# A nanobody against an archaeal transcription elongation factor

The starting design was a 120-residue nanobody (VHH), modelled with all three of its CDR loops against an archaeal transcription elongation factor.

Target sequence: MARRKRRKIKVYKRKLPSIFVCPQCGHQSISVNFENSSNSGDLKVAIVKCGFEECGLSDTFEVPKRYEKVDAYCKFVDRFNSGEIG

Starting nanobody: QVQLQESGGGLVQAGGSLRLSCAASGSDTYLVRMGWYRQAPGKEREQVAGIRGKRYTRYADSVKGRFTISRDNDTVYLQMNSLKPEDTAVYYCAAGTEVFTPYFDEYDYWGQGTQVTVSS

Structure prediction before any mutation:
């Protein structure tokens, strides 16, 4: 069985950052902001953007209200890896 | 240095429930990925459930609606309801600090496993 490829090892300190590493450009430039959802009282909208001017990667999606920034970031990375962003 | 200790496995009849626990110790880094895998005799290890960050969860299709993953800091749980004989396997806890890899990448740390046996 072929070994799965590992691209990058990222080590987080015990305190998580408020600005995350971008999966496309590699800069620590991903910000997460939340807005209320008009569709449900149990959901909010995560707005995830890369602040590096030459990259500009961004995504918007609904998440449960209890999600923290790290949770939305992890979903964003999943969506990026699956080709769903755009 | 990071050690994962599973507990909660055992023998249960079909339709029953079990709750697995996995406590991680020795990490100086936030374990951003934690999850449960299983391996039945003669089969490849497969992911059952995963949690990334604090609350972002994913499940294998075969366990959706029956299994629930949750975590409290460095302890991860798997609540298994409506168990079936095909759920019989050794269940492994896994953890990692990497978030950029594809969902099915190998985890950095693994437990020794706990046996779950579901009888008819």
């Amino acid at each position: 069985m072929a070994r799965r490829k590992r691209r990058k090892i990222k080590v987080y300190k015990r305190k998580l950052p408020s600005i995350f590493v971008c999966p496309q450009c590699g800069h620590q430039s991903i910000s997460v902001n939340f807005e209320n959802s008009s569709n449900s009282g149990d959901l909010k909208v995560a707005i995830v953007k890369c602040g590096f001017e030459e990259c500009g990667l961004s995504d918007t999606f609904e998440v449960p209200k209890r999600y923290e920034k790290v949770d939305a970031y992890c979903k964003f990375v999943d969506r990026f890896n699956s080709g769903e962003i755009g | 240095q990071v050690q994962l200790q599973e507990s909660g496995g055992g023998l249960v009849q079909a339709g029953g429930s079990l709750r697995l626990s996995c406590a991680a110790s020795g990490s100086d880094t936030y374990l951003v990925r934690m999850g449960w895998y299983r391996q039945a005799p003669g089969k490849e290890r497969e992911q059952v459930a995963g949690i990334r960050g604090k609350r972002y969860t994913r499940y294998a299709d075969s366990v959706k609606g029956r299994f629930t993953i949750s975590r409290d800091n460095d302890t991860v749980y798997l609540q298994m309801n409506s168990l079936k004989p095909e759920d019989t396997a050794v269940y492994y806890c896994a953890a990692g600090t990497e978030v950029f890899t594809p969902y099915f990448d190998e985890y950095d740390y693994w437990g020794q496993g706990t046996q779950v046996t579901v009888s008819s």

Residues are numbered sequentially along each chain, not by an antibody scheme. Every structure and binding effect described here was inferred by computation rather than observed.

The nanobody's CDR2 lay along the target's helix around Asp71, Cys74 and Asp78, and over the preceding loop, Arg66 to Glu68. CDR1 rested on target Val11 and Leu16, while CDR3 reached target Val21, Pro23, Tyr73 and Asn81. Each variant made two edits to the nanobody and was compared with the parent sequence, the best design up to that point.

## CDR2 and the target helix

The first variant put lysine in place of Arg52 and tyrosine in place of Arg55. Arg52 had touched target Cys74 and formed a salt bridge with Asp78. Arg55 had lain against target Arg66, Tyr67 and Asp71 and paired with Glu68, its positive charge close to that of Arg66. Together the edits were predicted to strengthen binding, and this became the parent sequence. Lys52 kept the arginine's contacts. Tyr55 gave up the salt bridge and a hydrogen bond to the Arg66 backbone but covered the same surface, and nanobody Val99 gained contact with target Val77. A neutral ring may have relieved the repulsion, though neither edit was tested alone.

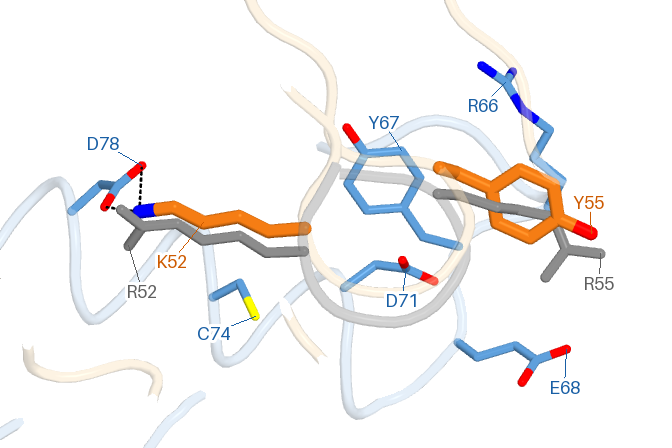
Lysine in place of Arg52 and tyrosine in place of Arg55 by target Arg66, Glu68, Cys74 and Asp78, with old side chains gray, new ones orange and target residues blue. Throughout, dashed lines are the polar contacts of just the one model drawn; the text counts only contacts that most of the models share.

Next came arginine in place of Lys52, which paired with target Asp78, and aspartate in place of Glu106, which grazed target Arg3 and Arg6. The combination was predicted to be damaging. Arg52 made the same contacts as lysine, and Asp106 only brushed target Lys8, so the contacts offered little explanation.

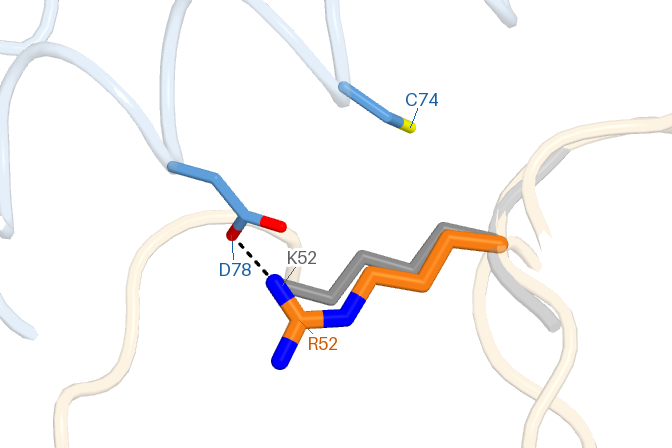
Arginine in place of Lys52, beside target Cys74 and Asp78.

Another variant carried serine in place of Tyr30, which leaned on target Leu16, and glutamine in place of Tyr55, which covered target Arg66, Tyr67 and Asp71. Binding was predicted to weaken. The nanobody shifted, with Ser30 hydrogen-bonding to the backbone of target Lys15 and Gln55 adding a hydrogen bond to Arg66. These polar contacts apparently did not make up for two lost aromatic rings.

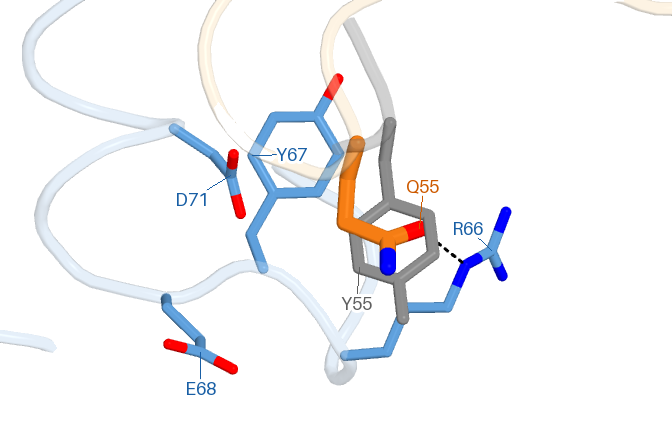
Glutamine in place of Tyr55, with target Arg66, Tyr67, Glu68 and Asp71.

Alanine in place of Val32, which just reached target Cys74, was combined with serine in place of Tyr55, on the Arg66 patch. This was predicted to be severely damaging. No reliable complex emerged, so there were no new contacts to inspect. Shrinking both side chains may have left too little surface against the target.

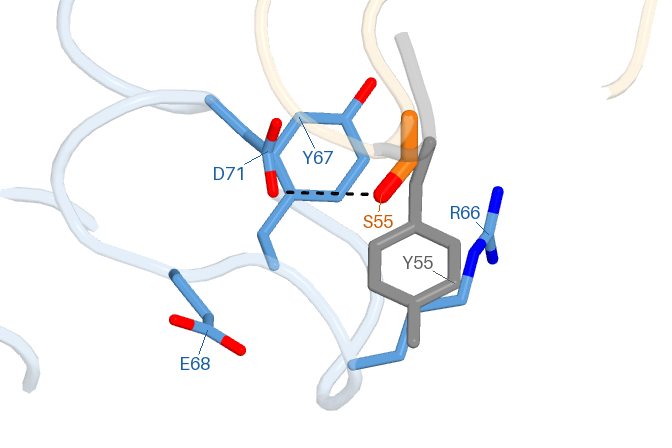
Serine in place of Tyr55, at the site formed by target Arg66, Tyr67, Glu68 and Asp71.

## The surface around target Cys74 and Asp78

Nanobody Tyr56 lay against target Tyr67, Cys74, Lys75 and Asp78, hydrogen-bonding to the last, whereas Tyr103 had no consistent partner. Tryptophan in place of Tyr56, with aspartate in place of Tyr103, was predicted to weaken binding greatly. The nanobody could not be placed with confidence. The larger ring, lacking tyrosine's hydroxyl, may have fitted poorly, but the aspartate could also have contributed.

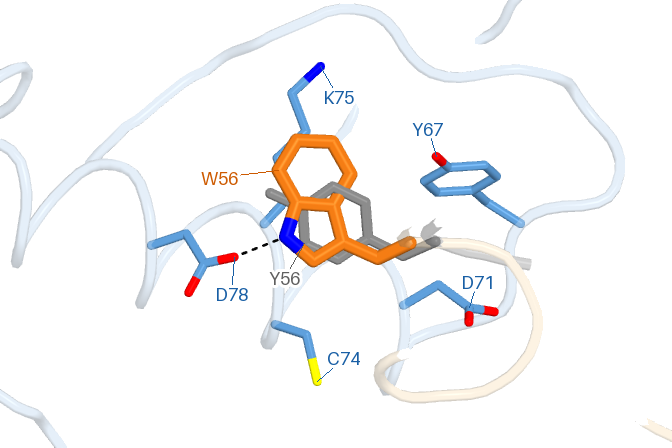
Tryptophan in place of Tyr56, with target Tyr67, Cys74, Lys75 and Asp78.

The following variant had valine in place of Lys52, the partner of target Cys74 and Asp78, and tryptophan in place of Asp108, which made no persistent target contact. The prediction was a large loss of binding, with no trustworthy placement. Valine cannot form the Asp78 salt bridge, a plausible cause, although a bulky residue at 108 might also have disturbed CDR3.

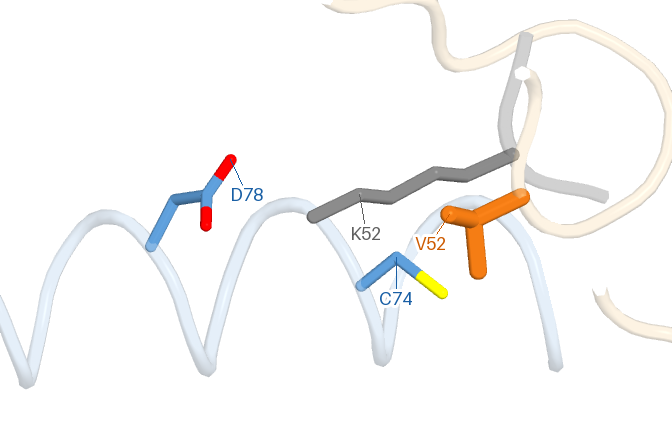
Valine in place of Lys52, near target Cys74 and Asp78.

Glutamate was then put in place of both Tyr56, on the target helix, and Thr101, which touched target Arg6. The pair was predicted to be strongly damaging. Glu56 still met target Tyr67 and Lys75, hydrogen-bonding to the former, but it lost Cys74 and set a negative charge beside Asp78. Glu101 found no regular partner. Trading a hydrogen bond to Asp78 for repulsion seemed the likelier problem.

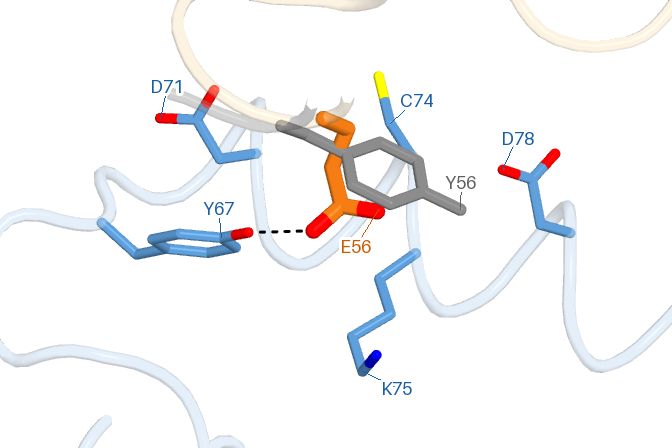
Glutamate in place of Tyr56, among target Tyr67, Asp71, Lys75 and Asp78.

Tryptophan in place of Tyr56, the Asp78 hydrogen-bond partner, returned with serine in place of Asp28, which skimmed target Lys13 and Arg14. Binding was predicted to fall sharply, and the complex remained uncertain. A similar result with two different companion edits pointed toward the tryptophan, suggesting that this site needed more than just an aromatic ring.

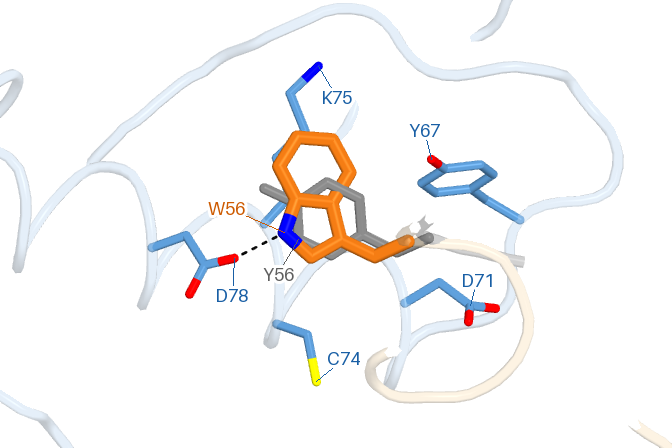
Tryptophan in place of Tyr56, by target Tyr67, Asp71, Cys74, Lys75 and Asp78.

## CDR1, CDR3 and the target's N-terminal loop

One variant introduced glutamate in place of Tyr30, which rested on target Leu16, and arginine in place of Lys54, which paired with target Glu68. These edits were predicted to be tolerated, with about the same binding, and the parent sequence was retained. In a shifted complex, Glu30 touched target Arg14 and Leu16. Arg54 kept the salt bridge and reached Leu16 and the Arg14 backbone, but approached the positive Lys13. Gains and losses may have cancelled.

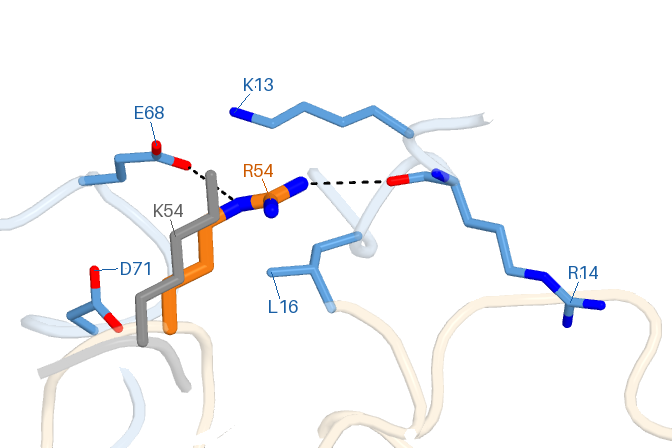
Arginine in place of Lys54, with target Lys13, Arg14, Leu16, Glu68 and Asp71.

Leucine in place of Val32, at the fringe of target Cys74, came with aspartate in place of Thr101, a neighbor of target Arg6. The pair was predicted to be advantageous and was carried forward. Leu32 now sat firmly against Cys74, while Asp101 had no lasting contact and nanobody Glu98 let go of target Lys8. Leucine's longer reach was the more visible explanation, though the edits were not separated.

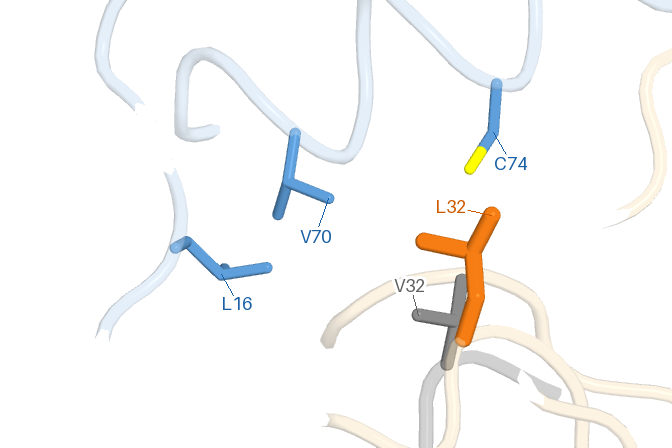
Leucine in place of Val32, near target Leu16, Val70 and Cys74.

Neither Glu98 nor Asp101 now engaged the target consistently. Alanine in place of Glu98 and glycine in place of Asp101 were together predicted to strengthen binding, giving a new parent sequence. The nanobody resettled, with Ala98 lightly touching target Ile9, Lys10 and Val11, and the Gly101 backbone hydrogen-bonding to target Asn81. Nanobody Val99 gained a backbone hydrogen bond to target Tyr73, Phe104 reached Cys74, and Tyr55 extended to Glu68. Removing two unpaired charges, with the added flexibility of glycine, may have let CDR3 fit more closely.

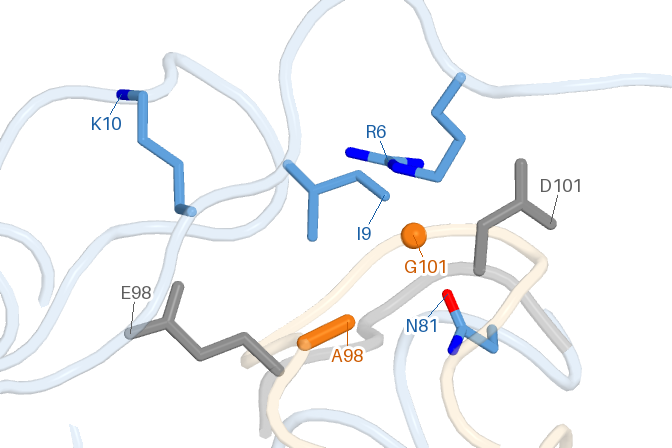
Alanine in place of Glu98 and glycine in place of Asp101 near target Arg6, Ile9, Lys10 and Asn81, with the old nanobody overlaid on the new pose.

Isoleucine in place of Leu32, against target Cys74, was paired with arginine in place of Lys54, the partner of target Glu68. Predicted binding weakened. Ile32 still touched Cys74, and Arg54 kept the salt bridge but lay less closely against Glu68. Since arginine had been tolerated earlier, isoleucine's different branching was a reasonable suspect, although the surroundings had changed too.

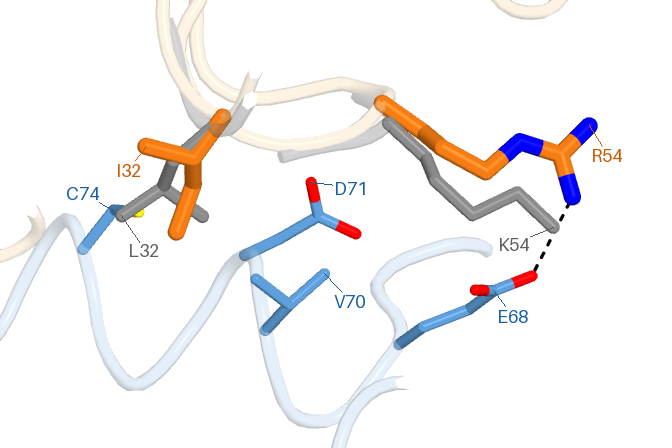
Isoleucine in place of Leu32 and arginine in place of Lys54, with target Glu68, Val70, Asp71 and Cys74.

Tryptophan then went in place of both Ser27 and Tyr30. The backbone of Ser27 had hydrogen-bonded to target Arg14, and that of Tyr30 to the backbone of Tyr12 and Lys13, with its ring on Leu16. The variant was predicted to be damaging. Both tryptophans touched Arg14 and Trp30 kept Leu16, but the backbone hydrogen bonds disappeared. Their bulk may have held the two main chains apart.

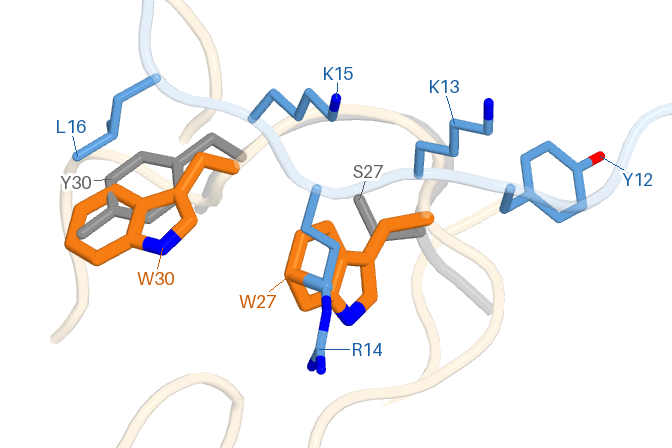
Tryptophan in place of Ser27 and Tyr30, along target Tyr12 to Leu16.

## The target surface from Arg66 to Asp78

Alanine in place of Leu32, which touched target Cys74, accompanied leucine in place of Tyr56, which spanned target Tyr67 to Asp78. Binding was predicted to weaken drastically, and no dependable complex was obtained. Both edits probably reduced the cover over Cys74, and leucine could not supply the hydrogen bond to Asp78.

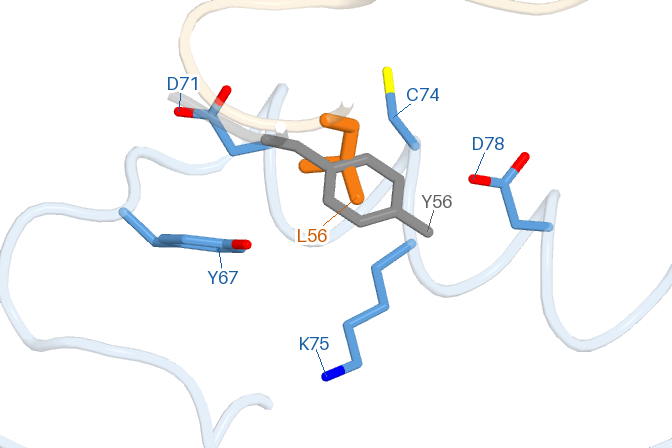
Leucine in place of Tyr56, with target Tyr67, Cys74, Lys75 and Asp78.

A further variant placed histidine in place of Leu32, beside target Cys74, and lysine in place of Tyr55, over target Arg66, Tyr67, Glu68 and Asp71. It was predicted to be very damaging, leaving the nanobody's position unresolved. Histidine brought polarity to a nonpolar contact and lysine returned a positive charge near Arg66; either could have been responsible.

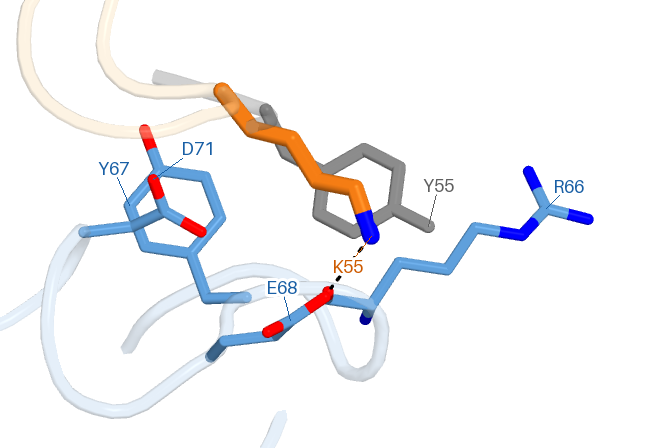
Lysine in place of Tyr55, near target Arg66, Tyr67, Glu68 and Asp71.

Phenylalanine in place of Asp28, at the edge of target Lys13 and Arg14, was tried with glutamine in place of Tyr55, on the Arg66 patch. The predicted effect was a large weakening. Phe28 lay against Arg14, and Gln55 hydrogen-bonded to Asp71 and the Arg66 backbone but lost Glu68. As the nanobody moved, Val99 lost its hydrogen bond to target Tyr73, and Phe104 left Cys74 and Asp78. The new contacts seem to have come at the expense of CDR3's hold on the helix.

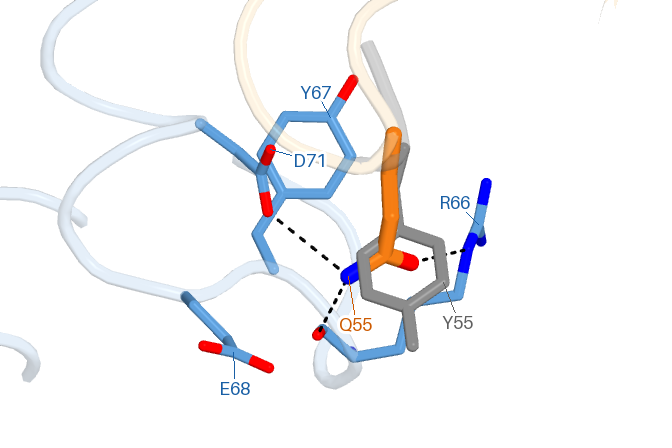
Glutamine in place of Tyr55, facing target Arg66, Tyr67, Glu68 and Asp71.

## The assembled interface

The best design overall carried Leu32, Lys52, Tyr55, Ala98 and Gly101. Its interface was modelled with confidence, and it was predicted to bind far better than the starting nanobody.

Final nanobody: QVQLQESGGGLVQAGGSLRLSCAASGSDTYLLRMGWYRQAPGKEREQVAGIKGKYYTRYADSVKGRFTISRDNDTVYLQMNSLKPEDTAVYYCAAGTAVFGPYFDEYDYWGQGTQVTVSS

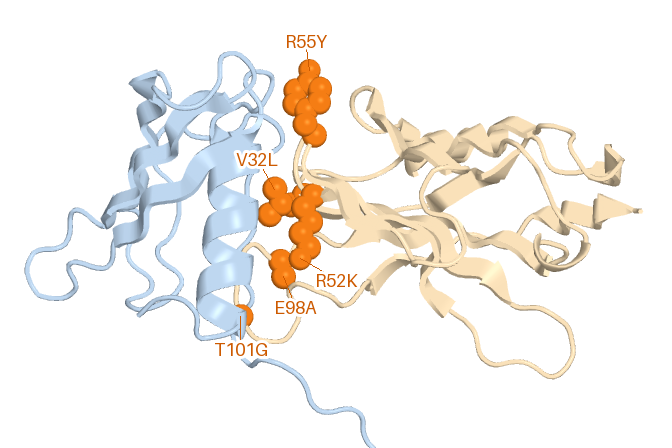
The whole final complex, with the target pale blue, the nanobody pale orange and side chains that differ from the start as orange spheres.

Because edits always came in pairs, preferences at single positions remain inferences. In CDR2, the predictions favored tyrosine at 55 over the target's Arg66 loop, and tyrosine at 56 to cover the helix and hydrogen-bond to Asp78. They also favored positive residues, preferably lysine, at 52 and 54, facing target Asp78 and Glu68. In CDR1, leucine at 32 suited target Cys74, and Ser27 and Tyr30 allowed backbone hydrogen bonds with the target's N-terminal loop. In CDR3, small uncharged residues at 98 and 101 accompanied a close fit of nanobody Val99, Phe100 and Phe104, which were never varied.

The predictions argued against replacing either of those CDR2 tyrosines, particularly with an acid beside target Asp78 or a positive charge beside target Arg66. They also disfavored losing the positive charge at nanobody position 52, putting a small or polar side chain at 32, and crowding CDR1 with tryptophans.